A minibinder against an AAA family ATPase from Candidatus Marithrix sp. Canyon 246

The starting design was a three-helix minibinder of 66 residues that laid its second helix against the N-terminal helix and a neighbouring strand of the target, an AAA family ATPase. Every structure and binding effect described here was computed, not measured.

Target sequence: MLKRSIEYILKTALKISPIVLLKGARQVGKSTLAMSLSKNYIVLDDVSTRISAKDDPNRFIQNLEKPICIDEIQKAPELLESLKLYIDKHRKNGDFLITGSANILDMKAAKDTLAGRIIELIISSKLCKLM

Starting binder: NEFDLDFPEGMSEEDKERVLEIMRRVKDMGPGEKQKAFQELYYLAMRAILSPEEREIMDEFYRAAQ

Folding the sequences together gives this model.
């Protein structure tokens, strides 16, 4: 029930925003949820992927097949500015589902960089107990 | 429906219609309005399945996000 409701609201958010940020603690199943909703998926925990993203963030974003989920965005925060630039030229709702830790510093950077382009959904440990 | 939404079980017809009303207007909203509208969409989705105690927890998160 709760899992289907979160899937529903993520799909709804993707219909109204070019980027949706899914935040929450690691154990809330963010990666599993993100993979179930997105045709294309990358995770920045993968060292090869992360090196490529950090080397040329703009080209990295341009070359991704959209729509896409980018998991663990906090591991390559350089991508945030590149996402902003891409969306400002190619605005299309639902192109990006990004996930990140609940770390306040990482979340503030995402909000500041992507203001006006992002909708954010927070899955807390209290809501996780309901699943 | 026109947005291809698979509404949660237990959502009232009133709440479903409110969701559709919001979705029809979202294209005309500015960024702050969109985020606030999404907070209502989130609340409507969760209200359908939460007990009164669980809803109280969600209301605390909602108020904190204001």
């Amino acid at each position: 029930m709760l899992k289907r409701s979160i899937e529903y609201i993520l799909k709804t958010a993707l219909k109204i925003s070019p980027i949706v940020l899914l935040k929450g603690a690691r154990q809330v199943g963010k990666s599993t949820l993100a993979m179930s909703l997105s045709k294309n998926y990358i995770v920045l925990d993968d060292v090869s992927t992360r090196i490529s993203a950090k080397d040329d963030p703009n080209r990295f974003i341009q070359n991704l097949e959209k729509p896409i989920c980018i998991d663990e965005i906090q591991k390559a925060p350089e991508l945030l500015e590149s996402l902003k630039l891409y969306i400002d030229k190619h605005r299309k709702n639902g192109d990006f589902l990004i996930t990140g830790s609940a770390n306040i510093l990482d979340m503030k950077a995402a909000k500041d960089t992507l203001a006006g382009r992002i909708i954010e959904l927070i899955i807390s440990s209290k809501l996780c107990k309901l699943m | 429906n026109e947005f291809d939404l698979d509404f949660p079980e237990g959502m009232s017809e009133e709440d479903k219609e409110r969701v559709l009303e919001i979705m029809r207007r979202v294209k005309d909203m500015g960024p702050g309005e969109k985020q606030k509208a999404f907070q209502e969409l989130y609340y409507l989705a969760m209200r359908a399945i939460l007990s009164p105690e669980e809803r109280e927890i969600m209301d605390e998160f909602y108020r904190a996000a204001q």

At the centre, the binder's Phe38 sat against the target's Ile9, Ala13, Ile119 and Leu121. Leu5, Phe7 and Pro8 of the binder's opening loop gathered around the target's Tyr8. Helix 1 leaned on the target's Thr12 and Ile16, while helix 3 reached its Lys126 and Leu130.

(1) The first variant had methionine in place of Glu9, a loop residue with no lasting target contact, and alanine in place of Glu60, which grazed the target's Lys126 from helix 3. With this pair, predicted binding suffered badly, and the binder could not be placed reliably. Both replacements removed negative charge, but such sparse contacts did not explain the loss or single out either one.

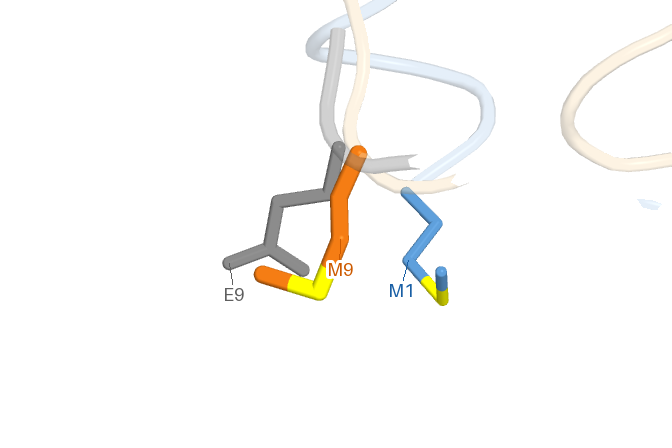
Methionine in place of Glu9 near the target's Met1, with the old side chain gray, the new one orange and target residues blue. In every panel, a dashed line is a polar contact in that particular model; a bond that most other predictions lack is treated as absent in the text.

(2) Next came methionine in place of Val19, a helix 1 residue that only brushed the target's Tyr8. The predicted binding outlook was negative compared with the parent sequence, still the starting design. No convincing complex emerged, and valine's slight contact left the reason unclear.

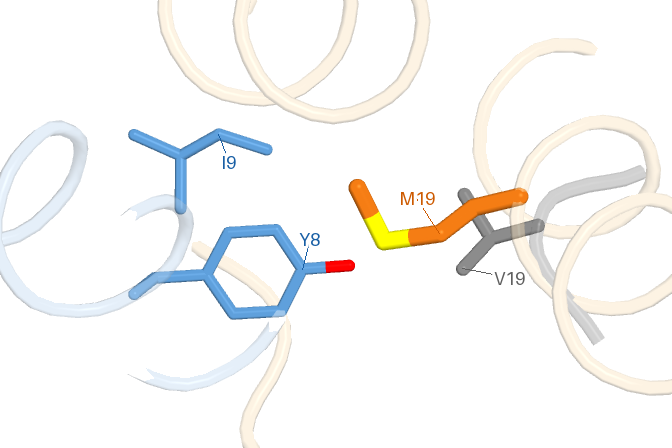
Methionine in place of Val19, superimposed on the parent's pose, with the target's Tyr8 and Ile9.

(3) Tyrosine was tried in place of Met23, which rested on the target's Thr12 and Ile16 from helix 1. The replacement compromised predicted affinity, leaving no dependable binding geometry. A rigid ring may have been unable to follow a surface that flexible methionine could mould to.

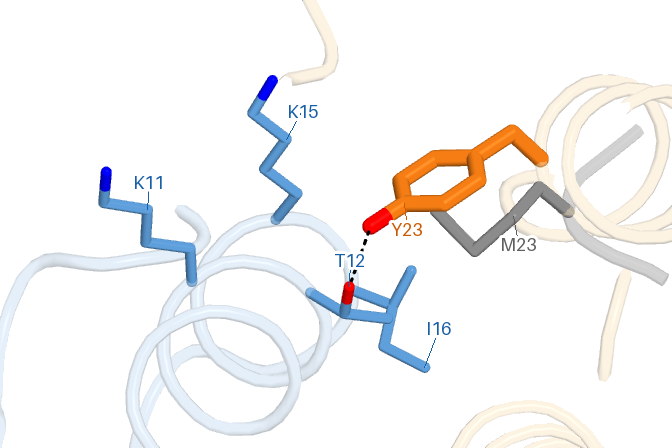
Tyrosine in place of Met23, with the target's Lys11, Thr12, Lys15 and Ile16.

(4) This variant carried asparagine in place of Ala45, whose methyl group in helix 2 lay against the target's Tyr8. When it came to this replacement, modelled binding got far worse, and the binder's placement became uncertain. A larger, polar amide probably found too little room beside the ring.

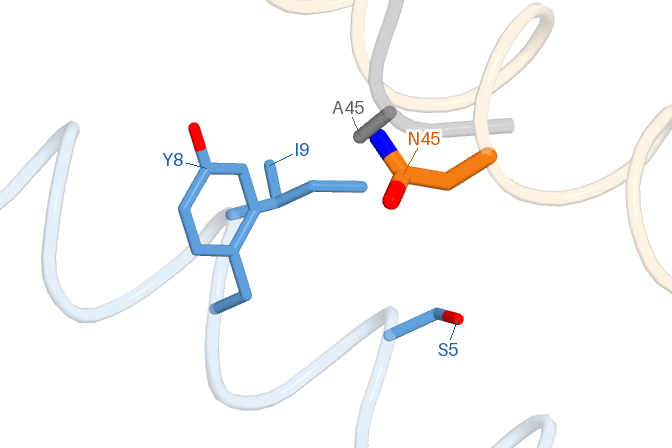
Asparagine in place of Ala45, with the target's Ser5, Tyr8 and Ile9.

(5) Glycine went in place of both Asp4, which skimmed the target's Lys15, and Ala45, which lay against its Tyr8. Relative to the parent sequence, predicted binding improved, and both replacements were kept. Gly4 made no persistent contact, and Gly45 only grazed Tyr8. The binder shifted: its Asp6 formed a salt bridge with the target's Lys11, and its Pro8 and Val19 settled on the target's Ser5 and Tyr8, although its Leu5, Met23 and Tyr42 gave up some packing. Extra room at position 45 may have allowed the move, but neither glycine was tested alone.

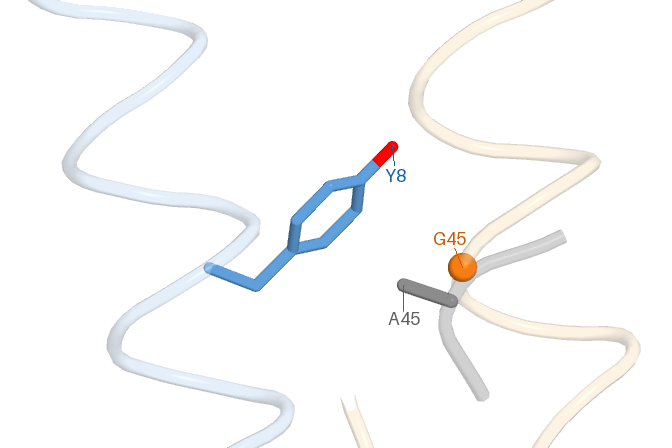
Glycine in place of Ala45, with the target's Tyr8.

(6) Proline was put in place of Ile49, which touched the target's Ser5 from the loop after helix 2. Compared with the parent sequence, this strengthened the predicted association and was carried forward. Pro49 merely brushed the target's Met1, but the binder moved again, bringing its Glu54 onto the target's Leu2 and its Ile57 onto the target's Lys126 and Leu127. Proline's restricted backbone may have helped to position helix 3.

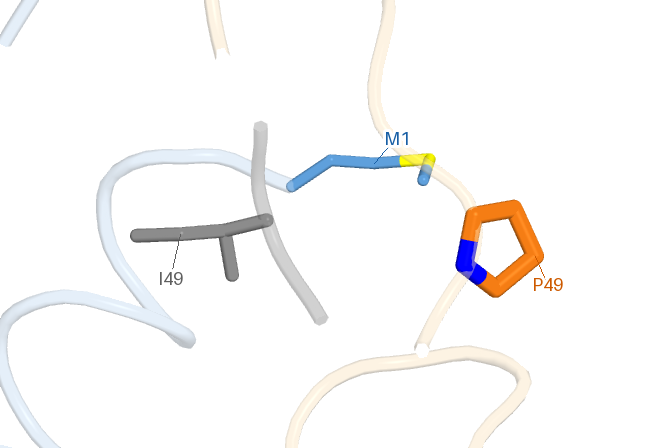
Proline in place of Ile49 near the target's Met1, with the old binder superimposed on the new pose.

(7) Asparagine went in place of Phe7, which lay against the target's Tyr8 and made a backbone hydrogen bond to its Arg4. On this replacement, computed binding suffered severely, with no trustworthy bound arrangement. A small amide presumably could not reproduce the broad nonpolar contact between two aromatic rings.

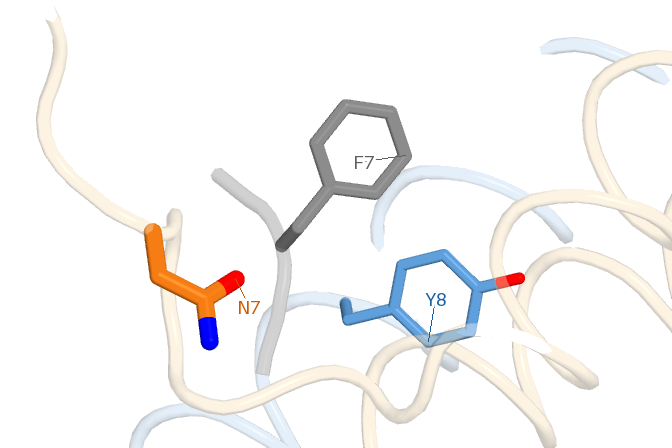
Asparagine in place of Phe7, superimposed on the parent's pose, with the target's Tyr8.

(8) This variant combined glutamate in place of Val19, then resting on the target's Tyr8, with leucine in place of Phe38, which covered the target's Ile9, Ala13, Ile16, Ile119 and Leu121. The predicted outlook for binding was strongly negative, and no well-defined complex was obtained. Leucine may have underfilled the hydrophobic patch, or glutamate may have put charge somewhere unfavorable; the pair did not separate these possibilities.

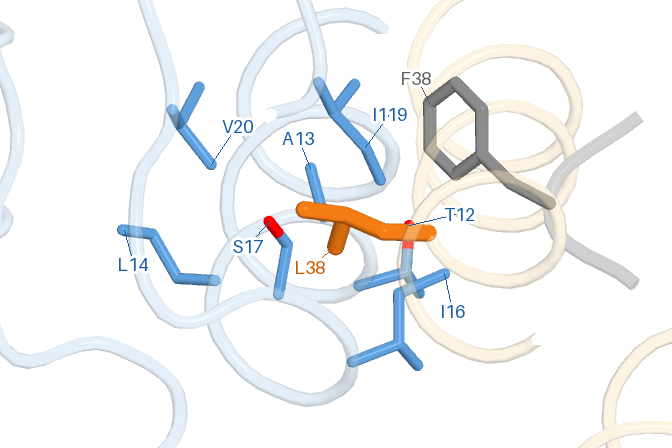
Leucine in place of Phe38, superimposed on the parent's pose, with target residues including Thr12, Ala13, Ile16 and Ile119.

(9) Tyrosine in place of Phe3 came together with methionine in place of Glu9. Phe3 had both packed against the target's Lys15 and made a backbone hydrogen bond to it, while Glu9 skimmed the target's Met1. The pair left predicted affinity about the same and was not kept. Tyr3 retained only the hydrogen bond, Met9 settled on Met1, and helix 3 traded contacts with the target's Ile122 for others with its Leu2 and Lys126. Gains and losses may have cancelled.

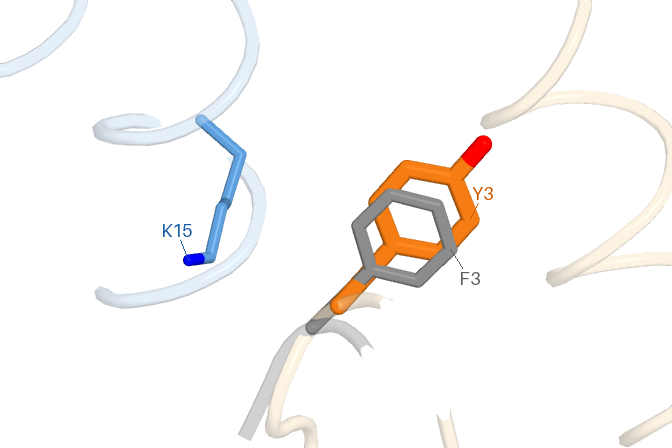
Tyrosine in place of Phe3, with the target's Lys15.

(10) Aspartate was tried in place of Glu53, which formed a salt bridge from helix 3 to the target's Lys126. As for modelled binding, it stayed about where it was, so the parent sequence stood. The shorter acid lost the bridge, while the binder's Ile57 picked up the target's Leu2, perhaps in compensation.

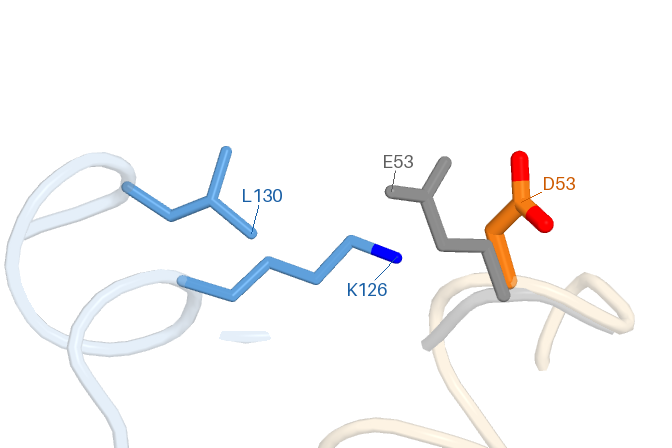
Aspartate in place of Glu53, with the target's Lys126 and Leu130.

(11) Alanine in place of Glu53 removed the charge facing the target's Lys126 altogether. Against the parent sequence, predicted binding persisted essentially unchanged, and glutamate was retained. Ala53 had no regular partner, and the binder's Ile57 again met the target's Leu2. Together, the two variants suggested that this salt bridge was dispensable.

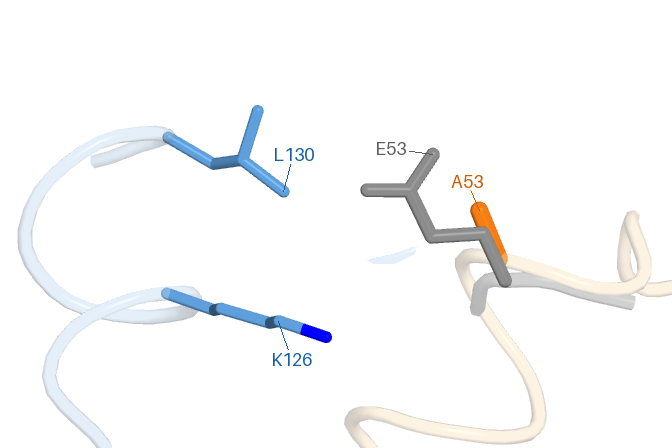
Alanine in place of Glu53, with the target's Lys126 and Leu130.

(12) Glutamate went in place of Asp6, the loop residue paired with the target's Lys11. Relative to the parent sequence, it did not appreciably alter the computed association and was not adopted. Glu6 lost the salt bridge and approached the like charge of the target's Glu7. Water may have screened these charges enough that neither change mattered much.

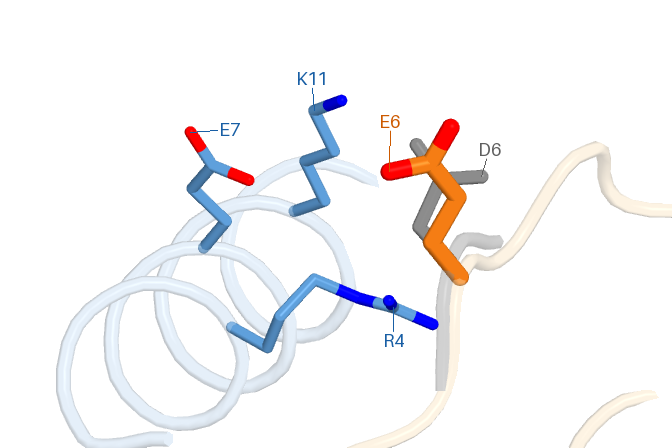
Glutamate in place of Asp6, with the target's Arg4, Glu7 and Lys11.

(13) Lysine was put in place of Phe61, a helix 3 residue nestled against the target's Ile6, Ile9, Leu10, Leu121, Ile122 and Ile123. Here predicted binding improved, and the lysine joined the parent sequence. Lys61 itself made no lasting contact, but the binder repositioned. Its Phe38 and Gln39 reached the target's Leu130, and its Tyr42 hydrogen-bonded to the backbone of the target's Cys128. In exchange, Phe38, Glu54 and Ile57 left the target's Ile9, Leu2 and Lys126, respectively. Swapping a hydrophobic anchor for a charge may have favored a better seating built around helix 2.

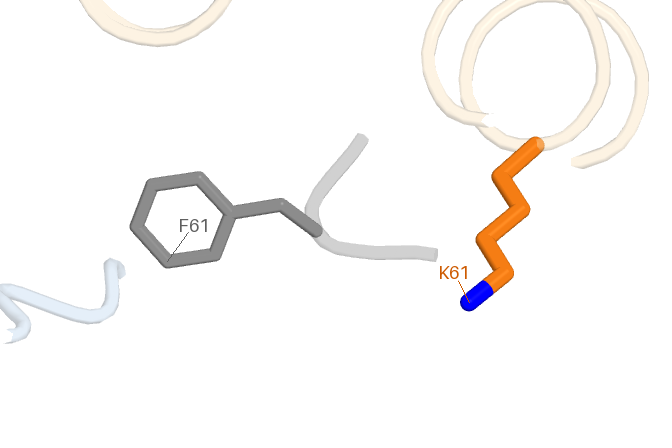
Lysine in place of Phe61, with the old binder superimposed on the new pose and no target residue near enough to draw.

(14) Arginine then went in place of Lys61, which had no stable partner on the target. The predicted binding outlook was neutral, and lysine stayed. Arg61 was similarly unengaged, although the binder's Gln39 and Tyr42 lost packing against the target's Leu130 and Cys128, respectively. Either positive side chain seemed to serve away from the interface.

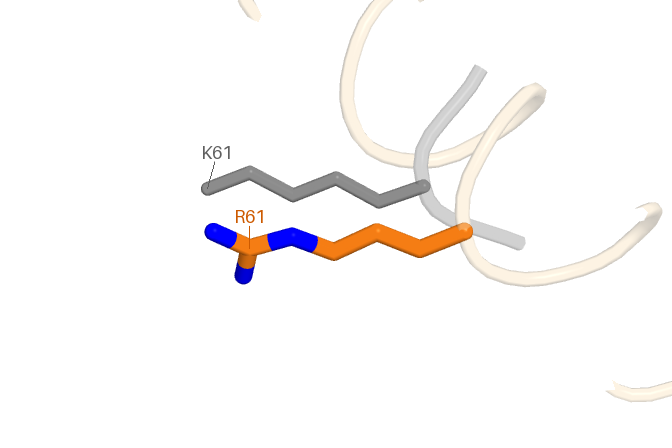
Arginine in place of Lys61, with no target residue near enough to draw.

(15) Tyrosine was tried in place of Met46, which lay across the target's Met1 and Ile9 from helix 2. The replacement reduced predicted affinity and was dropped. Tyr46 held no consistent contact with the target, probably because its stiff, bulky ring could not fit where the pliable thioether chain had.

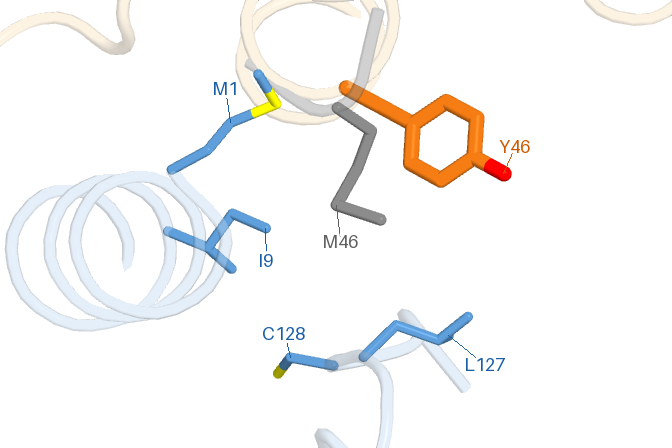
Tyrosine in place of Met46, with the target's Met1, Ile9, Leu127 and Cys128.

(16) Glutamate in place of Val19 was tried alone, with the valine now only grazing the target's Tyr8. Modelled binding stayed roughly level, and valine was retained. Glu19 hydrogen-bonded to Tyr8 and packed against it, and the binder's Leu5 and Phe38 gained packing. Possibly offsetting this, its Asp6, Pro8 and Leu41 lost their links to the target's Lys11, Ser5 and Tyr8. This tolerance pointed to Leu38 as the likelier problem in variant 8, though the parent sequence had since changed.

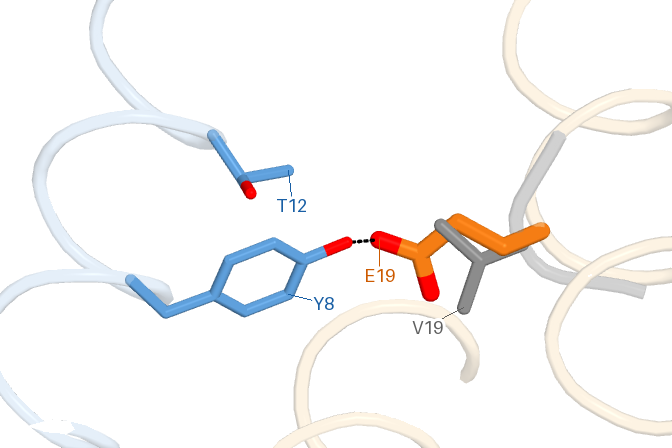
Glutamate in place of Val19, with the target's Tyr8 and Thr12.

The best design overall was variant 13, with glycine in place of Asp4 and Ala45, proline in place of Ile49 and lysine in place of Phe61. Its predicted binding was far better than the starting design's, and its interface was modelled with confidence.

Final binder: NEFGLDFPEGMSEEDKERVLEIMRRVKDMGPGEKQKAFQELYYLGMRAPLSPEEREIMDEKYRAAQ

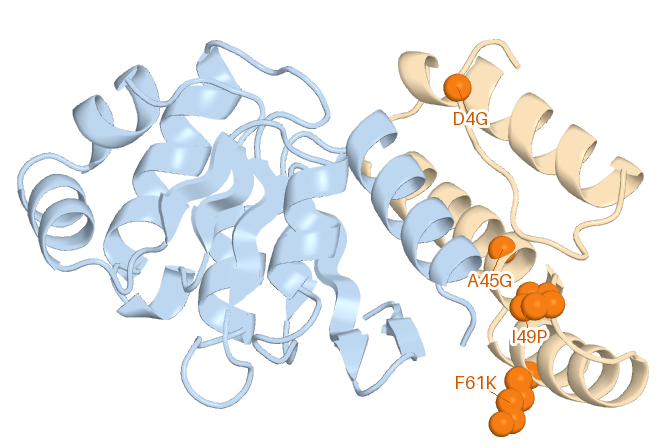
The whole final complex, with the target pale blue, the binder pale orange and side chains that differ from the start as orange spheres.

The predictions favored a largely hydrophobic interface centred on helix 2. Phenylalanine at binder position 38 spanned the target's Thr12, Ala13, Ile16, Ile119, Leu121 and Leu130, while tyrosine at 42 combined packing with hydrogen bonds to the backbone of the target's Cys128 and Leu130. An aromatic ring at 7, beside proline at 8, covered the target's Tyr8. Flexible methionines suited 23, against the target's Lys15 and Ile16, and 46, against its Met1 and Ile9.

Around that core, the predictions favored residues that seemed to act through the binder's seating: glycines at 4 and 45 as a pair, proline at 49, and a positive side chain instead of phenylalanine at 61. The salt bridges from 6 and 53 appeared optional. The predictions argued against tyrosine at 23 or 46, asparagine at 7 or 45, methionine at 19 and, less certainly, shrinking Phe38 to leucine.